# Substitutions in a nanobody against a Streptomyces RNase A-like domain

The surface this nanobody covered was made up of a helical stretch, a neighbouring strand and the loop leading into that strand. The target was an RNase A-like domain-containing protein from Streptomyces, possibly just one domain of it.

Target sequence: MDKHVGKTDAQLAQRLRDQADDNNNWPERRKPMTGGSSSFKDMPDAQRLTEHNLRSEQSEIDTWLATNPPEGKTQAFTSPAPHDEVSGRYVSKQPTPDPGSPGSTIPGTGYKDHGLDAKAVDVKNVKTILKCDSRLDPPYIIYTSMPAP

Starting nanobody: QVQLVESGGGLVQPGGSLRLSCAASGFTISLYNMGWFRQDPGKEREFVAALGWFGGNTAYADSVKGRFTISRDNAKNTLYLQMNNPKPEDTAVYYCARGNFFPFSLPVEGYNYWGQGTQVTVSS

Computed backbone of the complex, before any changes:
């Protein structure tokens, strides 16, 4: 799904509302809300940044596969984007701490405080989730990928 | 505009070989999961092979494992199916397909762009 590609800041905030509404409307299926919602700028960035992330994590992926994970097991692998570049935009659930002003947060951030008006910030990491799938050789799929704080 | 154009089909003898090509335009083939499917008249399309966009992960239908190989050439933006030791039951129209970015999918429903197909006939 393109949940993490080409989304506007408003769409990122809307995703957090949709998740909250889903939990409220279907309390028997309630799931923990994610810490935020993020998007790569476009598909070429998603590919390039995901490829770099996975190549950077290749040793960790090999170690994980060597444990013979059970079918369907997921594992996350996170690393910085190349050359300290911005990987994408991110709307956090909680207000974002301001690194230049300890004890304060970046004004306008946090879905819980600002709802659909919550400000997005630039982030510089990439997180990719692999899922063990024995139908493939090697036996995993790239389940999803996203920019991360 | 996304386009997939298959070529290389034709008549092949059992035990021979044939290589199908799928020229992609309007997108970069290495960014997408790609697949080959085949169809007999009056039947549903059946999965043959798939190739993931990263790491070279492949999957094959049991009926073709060890005989067919999926691959791509990123410089030519082209997907291939190498068909070794074909059998009469491999006779079908073969289709190239582009899947979603995530997740990797094997069923037909995971593919949203299709070529027009190329006929492969394995003589009996």

Structures and outcomes alike were computed rather than measured, with each substitution's effect deduced from how a model judged the predicted interface. Numbering is sequential along each chain and follows no antibody scheme.

At the start, the nanobody's Leu31 (CDR1), Trp53 and Phe54 (CDR2) and Phe101 (CDR3) lay along the target's helix. Its residues 57 to 59 and 102 to 106 covered the loop and strand. Each candidate was built on, and compared with, the best design so far.

## The CDRs along the helix and strand

With Y32L, the binder was predicted to bind the target much as before. Tyr32 in CDR1 had only grazed the target's Met43, and leucine grazed Gln47 instead. The binder's Phe54 also left target Ile142, at no evident cost. Position 32 seemed peripheral, and the starting design was retained.

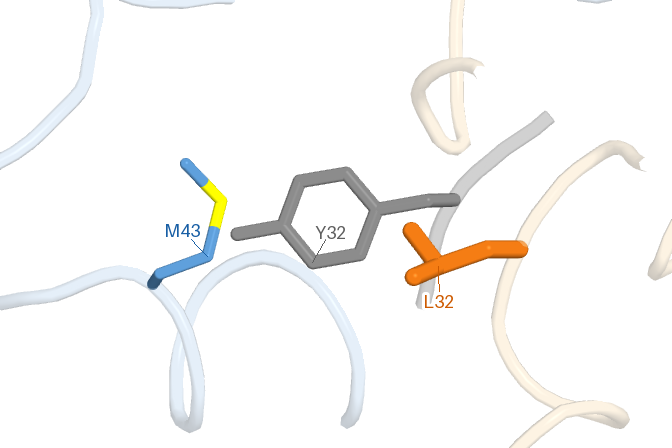
Y32L beside target Met43, with the old side chain in gray, the new one in orange and target residues in blue. Here and below, any dashes link polar atoms that lie close in one sampled model; a bond that most other predictions lack is treated as absent in the text.

When it came to T58K, A59F and F102K together, predicted binding got far worse. In CDR2, Thr58 had made a backbone-to-backbone hydrogen bond with the target's Asp137, and Ala59 had rested on Leu136. In CDR3, Phe102 had covered the target from Ile142 to Ser145. Added bulk or charge could have disturbed any of these, but the model could not place the variant reliably, and the set was discarded.

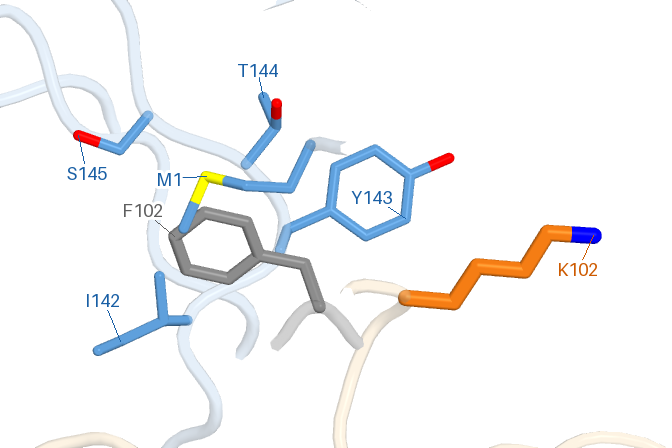
F102K with target Met1, Ile142, Tyr143, Thr144 and Ser145.

The modelled grip of the F102S variant loosened. Serine exchanged the ring's broad contact with target residues 142 to 145 for a hydrogen bond to the backbone of Tyr143. That bond apparently did not repay the lost nonpolar surface, so Phe102 stayed.

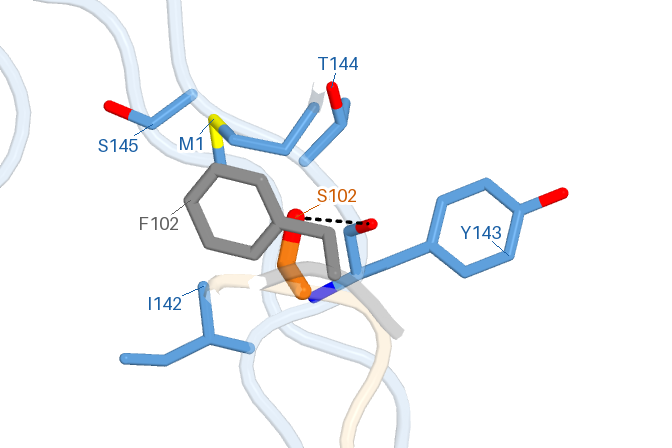
F102S near target Met1 and the stretch from Ile142 to Ser145.

With L31Y, N57F and L106E, the binder was expected to bind far less avidly. Leu31 had leaned on the target's Gln47, and Leu106 in CDR3 on Arg135. Asn57 in CDR2 had lain against the target's Pro138 and Tyr140 and hydrogen-bonded to their backbone. Glutamate might look a natural partner for arginine, but no dependable complex emerged, and the loss could not be assigned to one substitution. None was kept.

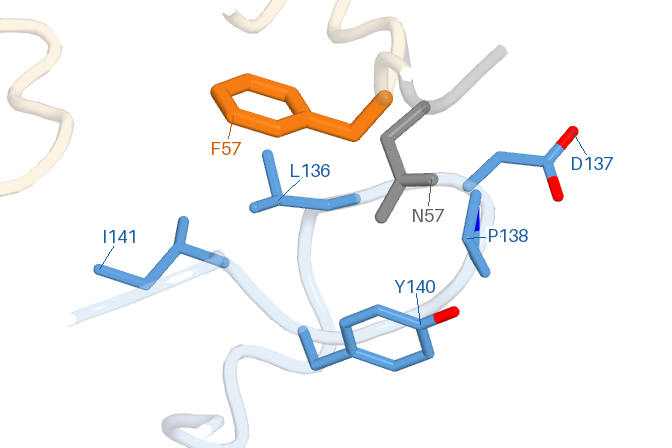
N57F with target Leu136, Asp137, Pro138, Tyr140 and Ile141.

For T58L, computed binding got worse. The backbone hydrogen bond to the target's Asp137 disappeared, and leucine only brushed Leu136. The binder's Asn57 lost its hold on target Pro138, and Phe54 left Arg135's distant helical counterpart, Arg55. New CDR1 contacts with the target's Met43, Pro44 and Gln47 did not compensate. Threonine's branched side chain may have held CDR2 in a shape that allowed the backbone pairing, and it was retained.

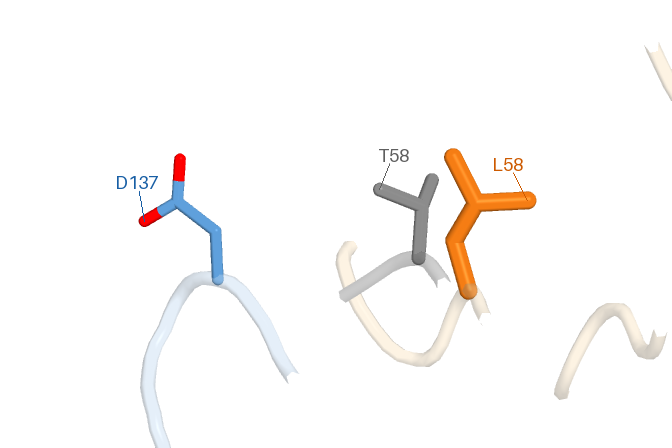
T58L beside target Asp137.

## CDR3 and its neighbours

The predicted grip of the F104L variant tightened. Both the old and new CDR3 side chains sat against the target's Leu136 and Ile141, so the contacts alone did not explain the gain. A smaller, more flexible group may have fitted that aliphatic patch more comfortably. This became the best design so far.

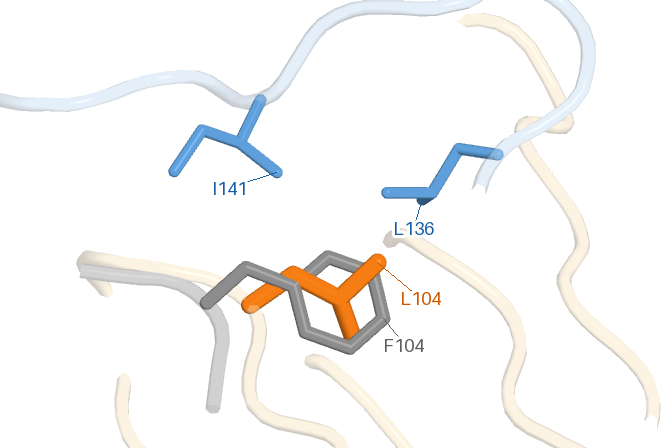
F104L against target Leu136 and Ile141.

With F101D, the binder was modelled as binding far less avidly. Phe101 had covered Met43, Ala46, Gln47 and Thr50 on the target's helix. Aspartate gave up that coverage and sat near the like charge of target Asp2, while the binder's Phe102 gained Ala46 but lost Thr144. In this setting, exposed helix and charge repulsion were plausible causes, and the candidate was dropped.

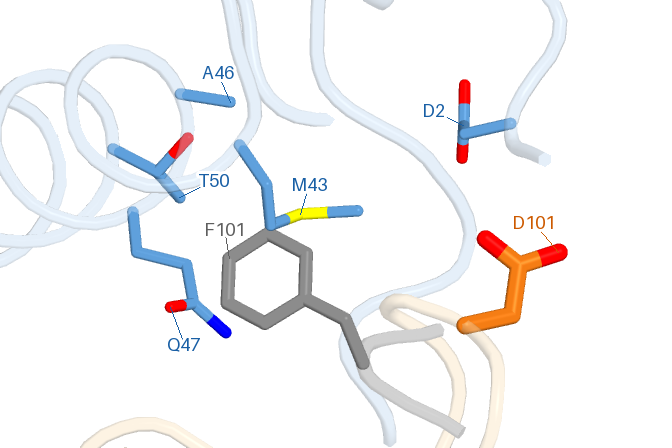
F101D with target Asp2, Met43, Ala46, Gln47 and Thr50.

When L31K, N57V and F101D were combined, predicted binding got better. Lys31 kept leucine's contact with the target's Gln47, added a backbone hydrogen bond to it, and formed a salt bridge with Glu51. Val57 lost asparagine's hydrogen bonds but still lay against the largely nonpolar Leu136, Pro138 and Tyr140 of the target.

Asp101 now touched the target's Met1 and hydrogen-bonded to its backbone. The binder's Phe102 lay over Met1 and the helix patch that Phe101 had covered, which may explain why aspartate was tolerated here. A substitution that was costly alone thus belonged to a favorable set, although no single member could be credited. All three were carried forward.

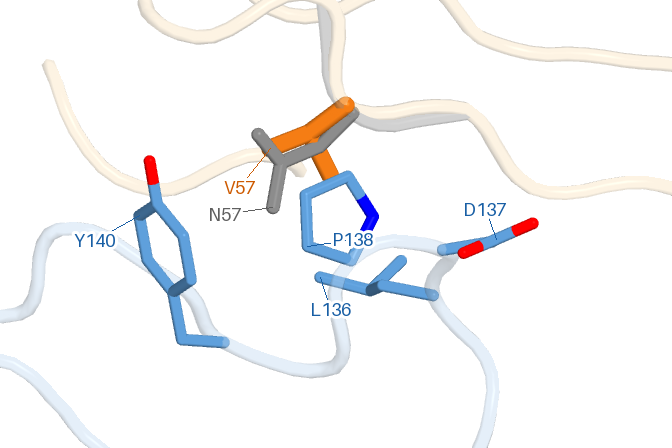
N57V with target Leu136, Asp137, Pro138 and Tyr140.

## Contacts from the target's loop to its helix

The computed grip of the variant carrying G56L, T58H and F102M loosened sharply. Gly56 in CDR2 had skimmed the target's Asp137 and Pro138, and Thr58 had paired with the Asp137 backbone. Phe102 had spanned the target's Met1, helix patch and Ile142. Crowding in CDR2 was one possibility, but without a trustworthy placement the cause stayed open. The set was not adopted.

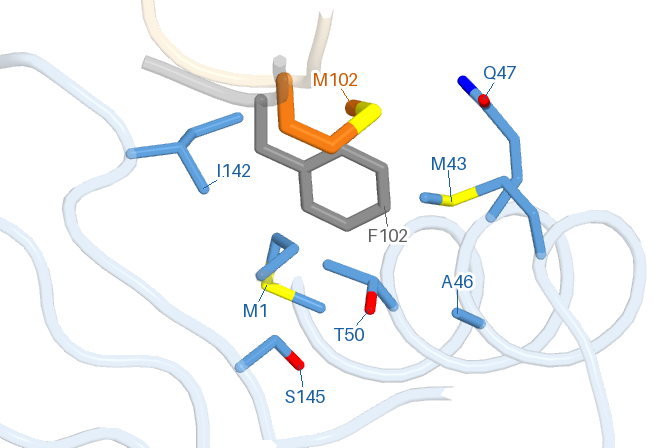
F102M, with the variant overlaid on the earlier design's pose, near target Met1, Met43, Ala46, Gln47, Thr50 and Ile142.

With L106N, the binder was expected to bind far less avidly, and the model found no convincing way to dock it. Leu106 had rested against the target's Arg135, whose side chain has a long hydrocarbon stem. A shorter, polar residue may have lost that contact or unsettled CDR3, which would also fit the earlier set containing L106E. Leucine stayed.

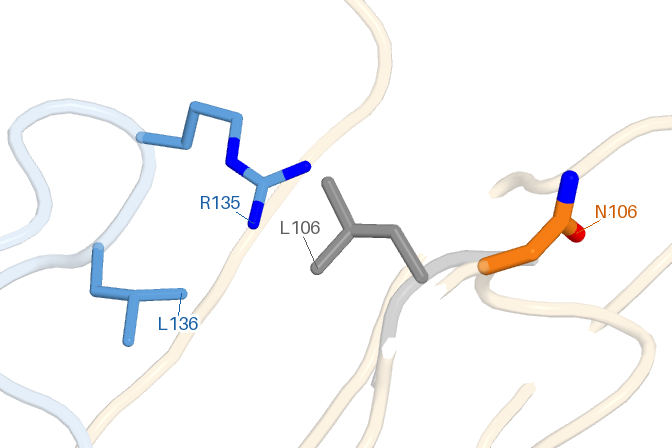
L106N, with the variant superimposed on the earlier design's pose, beside target Arg135 and Leu136.

As for F102Y, modelled binding got far worse. Phenylalanine's close contacts with the target's Met43, Ala46, Gln47, Thr50 and Ile142 became glancing ones, and Met1 was lost. The salt bridge from binder Lys31 to target Glu51 broke too. The site probably had little room for an added hydroxyl, and tyrosine was not kept.

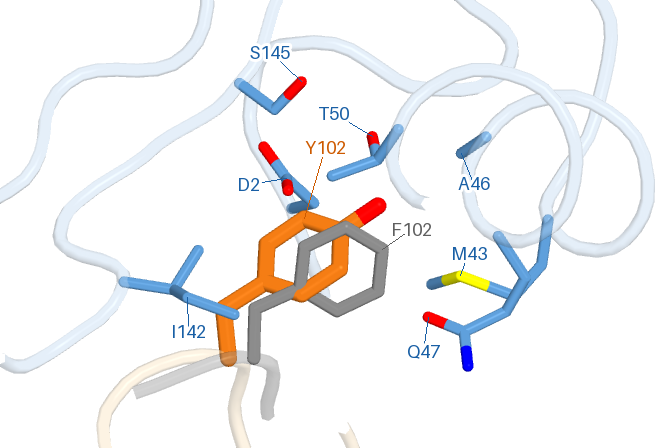
F102Y among target Asp2, Met43, Ala46, Gln47, Thr50, Ile142 and Ser145.

The predicted grip of the L104E variant loosened greatly. Leu104 had touched the target's Leu136, whereas the glutamate ended up against target Pro32, with the nanobody docked differently. A charge was presumably unwelcome on the nonpolar patch that both phenylalanine and leucine had occupied. Leu104 remained.

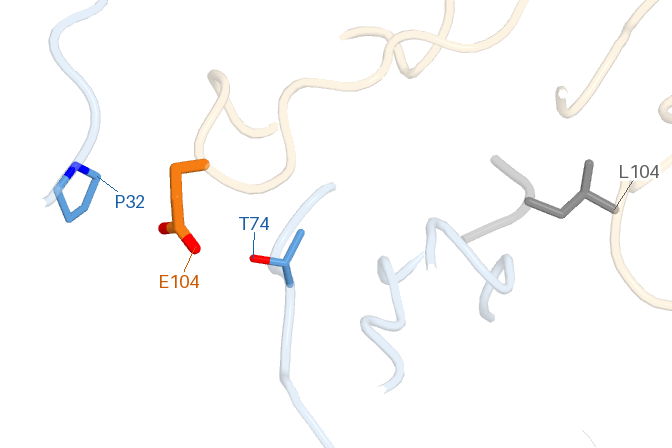
L104E near target Pro32 and Thr74, with the old binder overlaid on the new pose.

## The CDR3 tip and the target's strand

With F102L, the binder was predicted to bind more avidly. Leucine kept the contacts with the target's Met1, Met43, Ala46, Gln47 and Thr50, while the binder's Pro103 took over Ile142. Binder Lys31 lost its backbone hydrogen bond to Gln47, and Leu104 eased away from target Leu136. Taken with serine and tyrosine, this suggested that position 102 suited a compact hydrophobic side chain. The candidate became the best design so far.

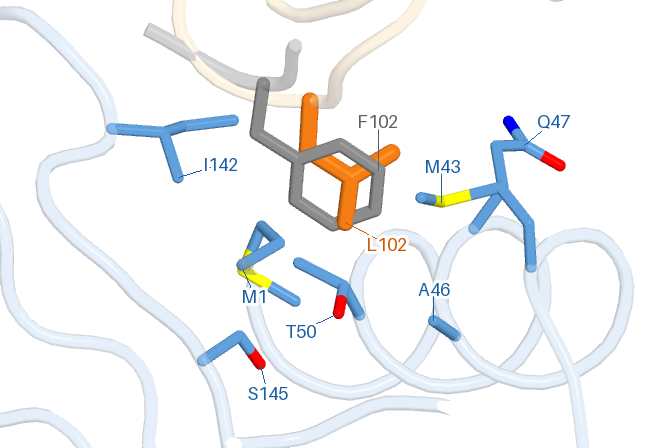
F102L with target Met1, Met43, Ala46, Gln47, Thr50, Ile142 and Ser145.

When it came to V57T, D101F and L104Y, computed binding got worse. Thr57 kept the target's Pro138 and Tyr140 but lost Leu136, and Tyr104 met Leu136 and Ile141 more closely than leucine had. Phe101 reclaimed the target's helix patch, while binder Leu102 lost Met43 and Ala46. Positions 101 and 102 may have competed for one surface, though no substitution was isolated. The set was dropped.

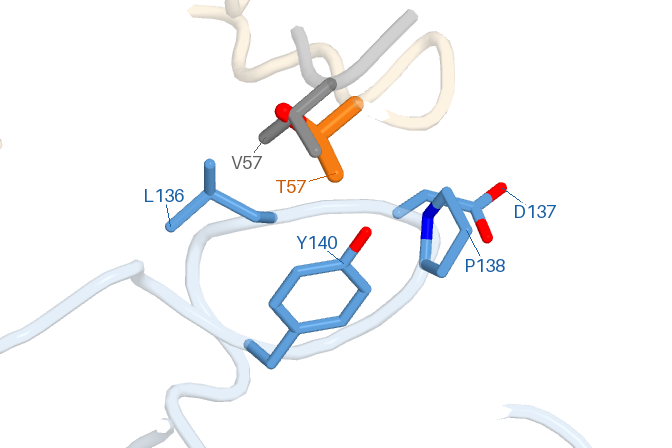
V57T with target Leu136, Asp137, Pro138 and Tyr140.

The modelled grip of the P103S variant neither tightened nor loosened appreciably. Proline had rested on the target's Met1 and Ile142, whereas serine hydrogen-bonded to the Ile142 backbone. The exchange appeared roughly even, so Pro103 stayed.

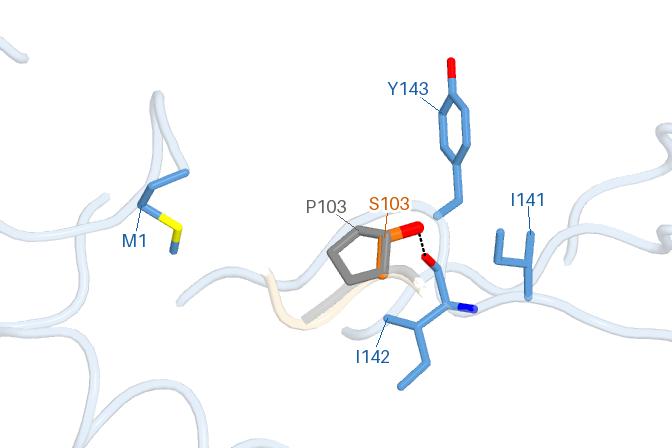
P103S with target Met1, Ile141, Ile142 and Tyr143.

## The whole interface

The best design overall carried L31K, N57V, F101D, F102L and F104L. It was predicted to bind far better than the starting nanobody, with a confidently modelled interface.

Final nanobody: QVQLVESGGGLVQPGGSLRLSCAASGFTISKYNMGWFRQDPGKEREFVAALGWFGGVTAYADSVKGRFTISRDNAKNTLYLQMNNPKPEDTAVYYCARGNDLPLSLPVEGYNYWGQGTQVTVSS

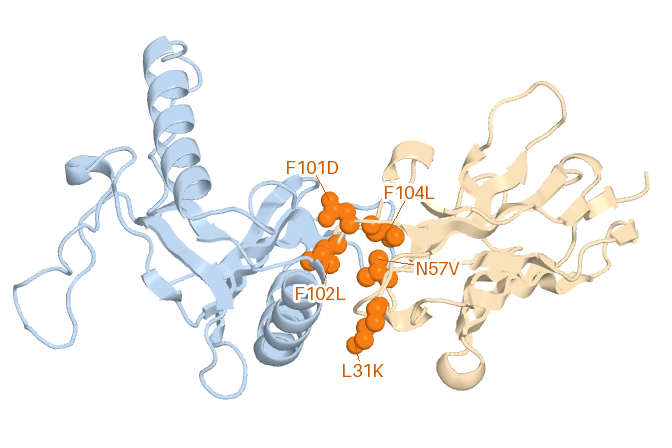
The final complex, with the target in pale blue, the binder in pale orange and the side chains that differ from the start as orange spheres.

On the target's helix, the predictions favored a compact hydrophobic residue at binder position 102, covering Met43, Ala46, Gln47 and Thr50. The binder's Trp53 and Phe54, which were never varied, covered the helix from Gln47 to Arg55. Lys31 opposite target Glu51, Val57 on target Leu136, Pro138 and Tyr140, and Asp101 by target Met1 were supported only as a group.

Along the target's loop, the predictions favored binder Thr58 pairing with the Asp137 backbone, Leu106 against Arg135, and leucine at 104 near Leu136 and Ile141. Binder positions 32 and 103 each tolerated the one alternative tried. The changes to avoid, by these predictions, were serine or tyrosine at 102, leucine at 58, glutamate at 104, asparagine at 106, and aspartate at 101 without its accompanying substitutions.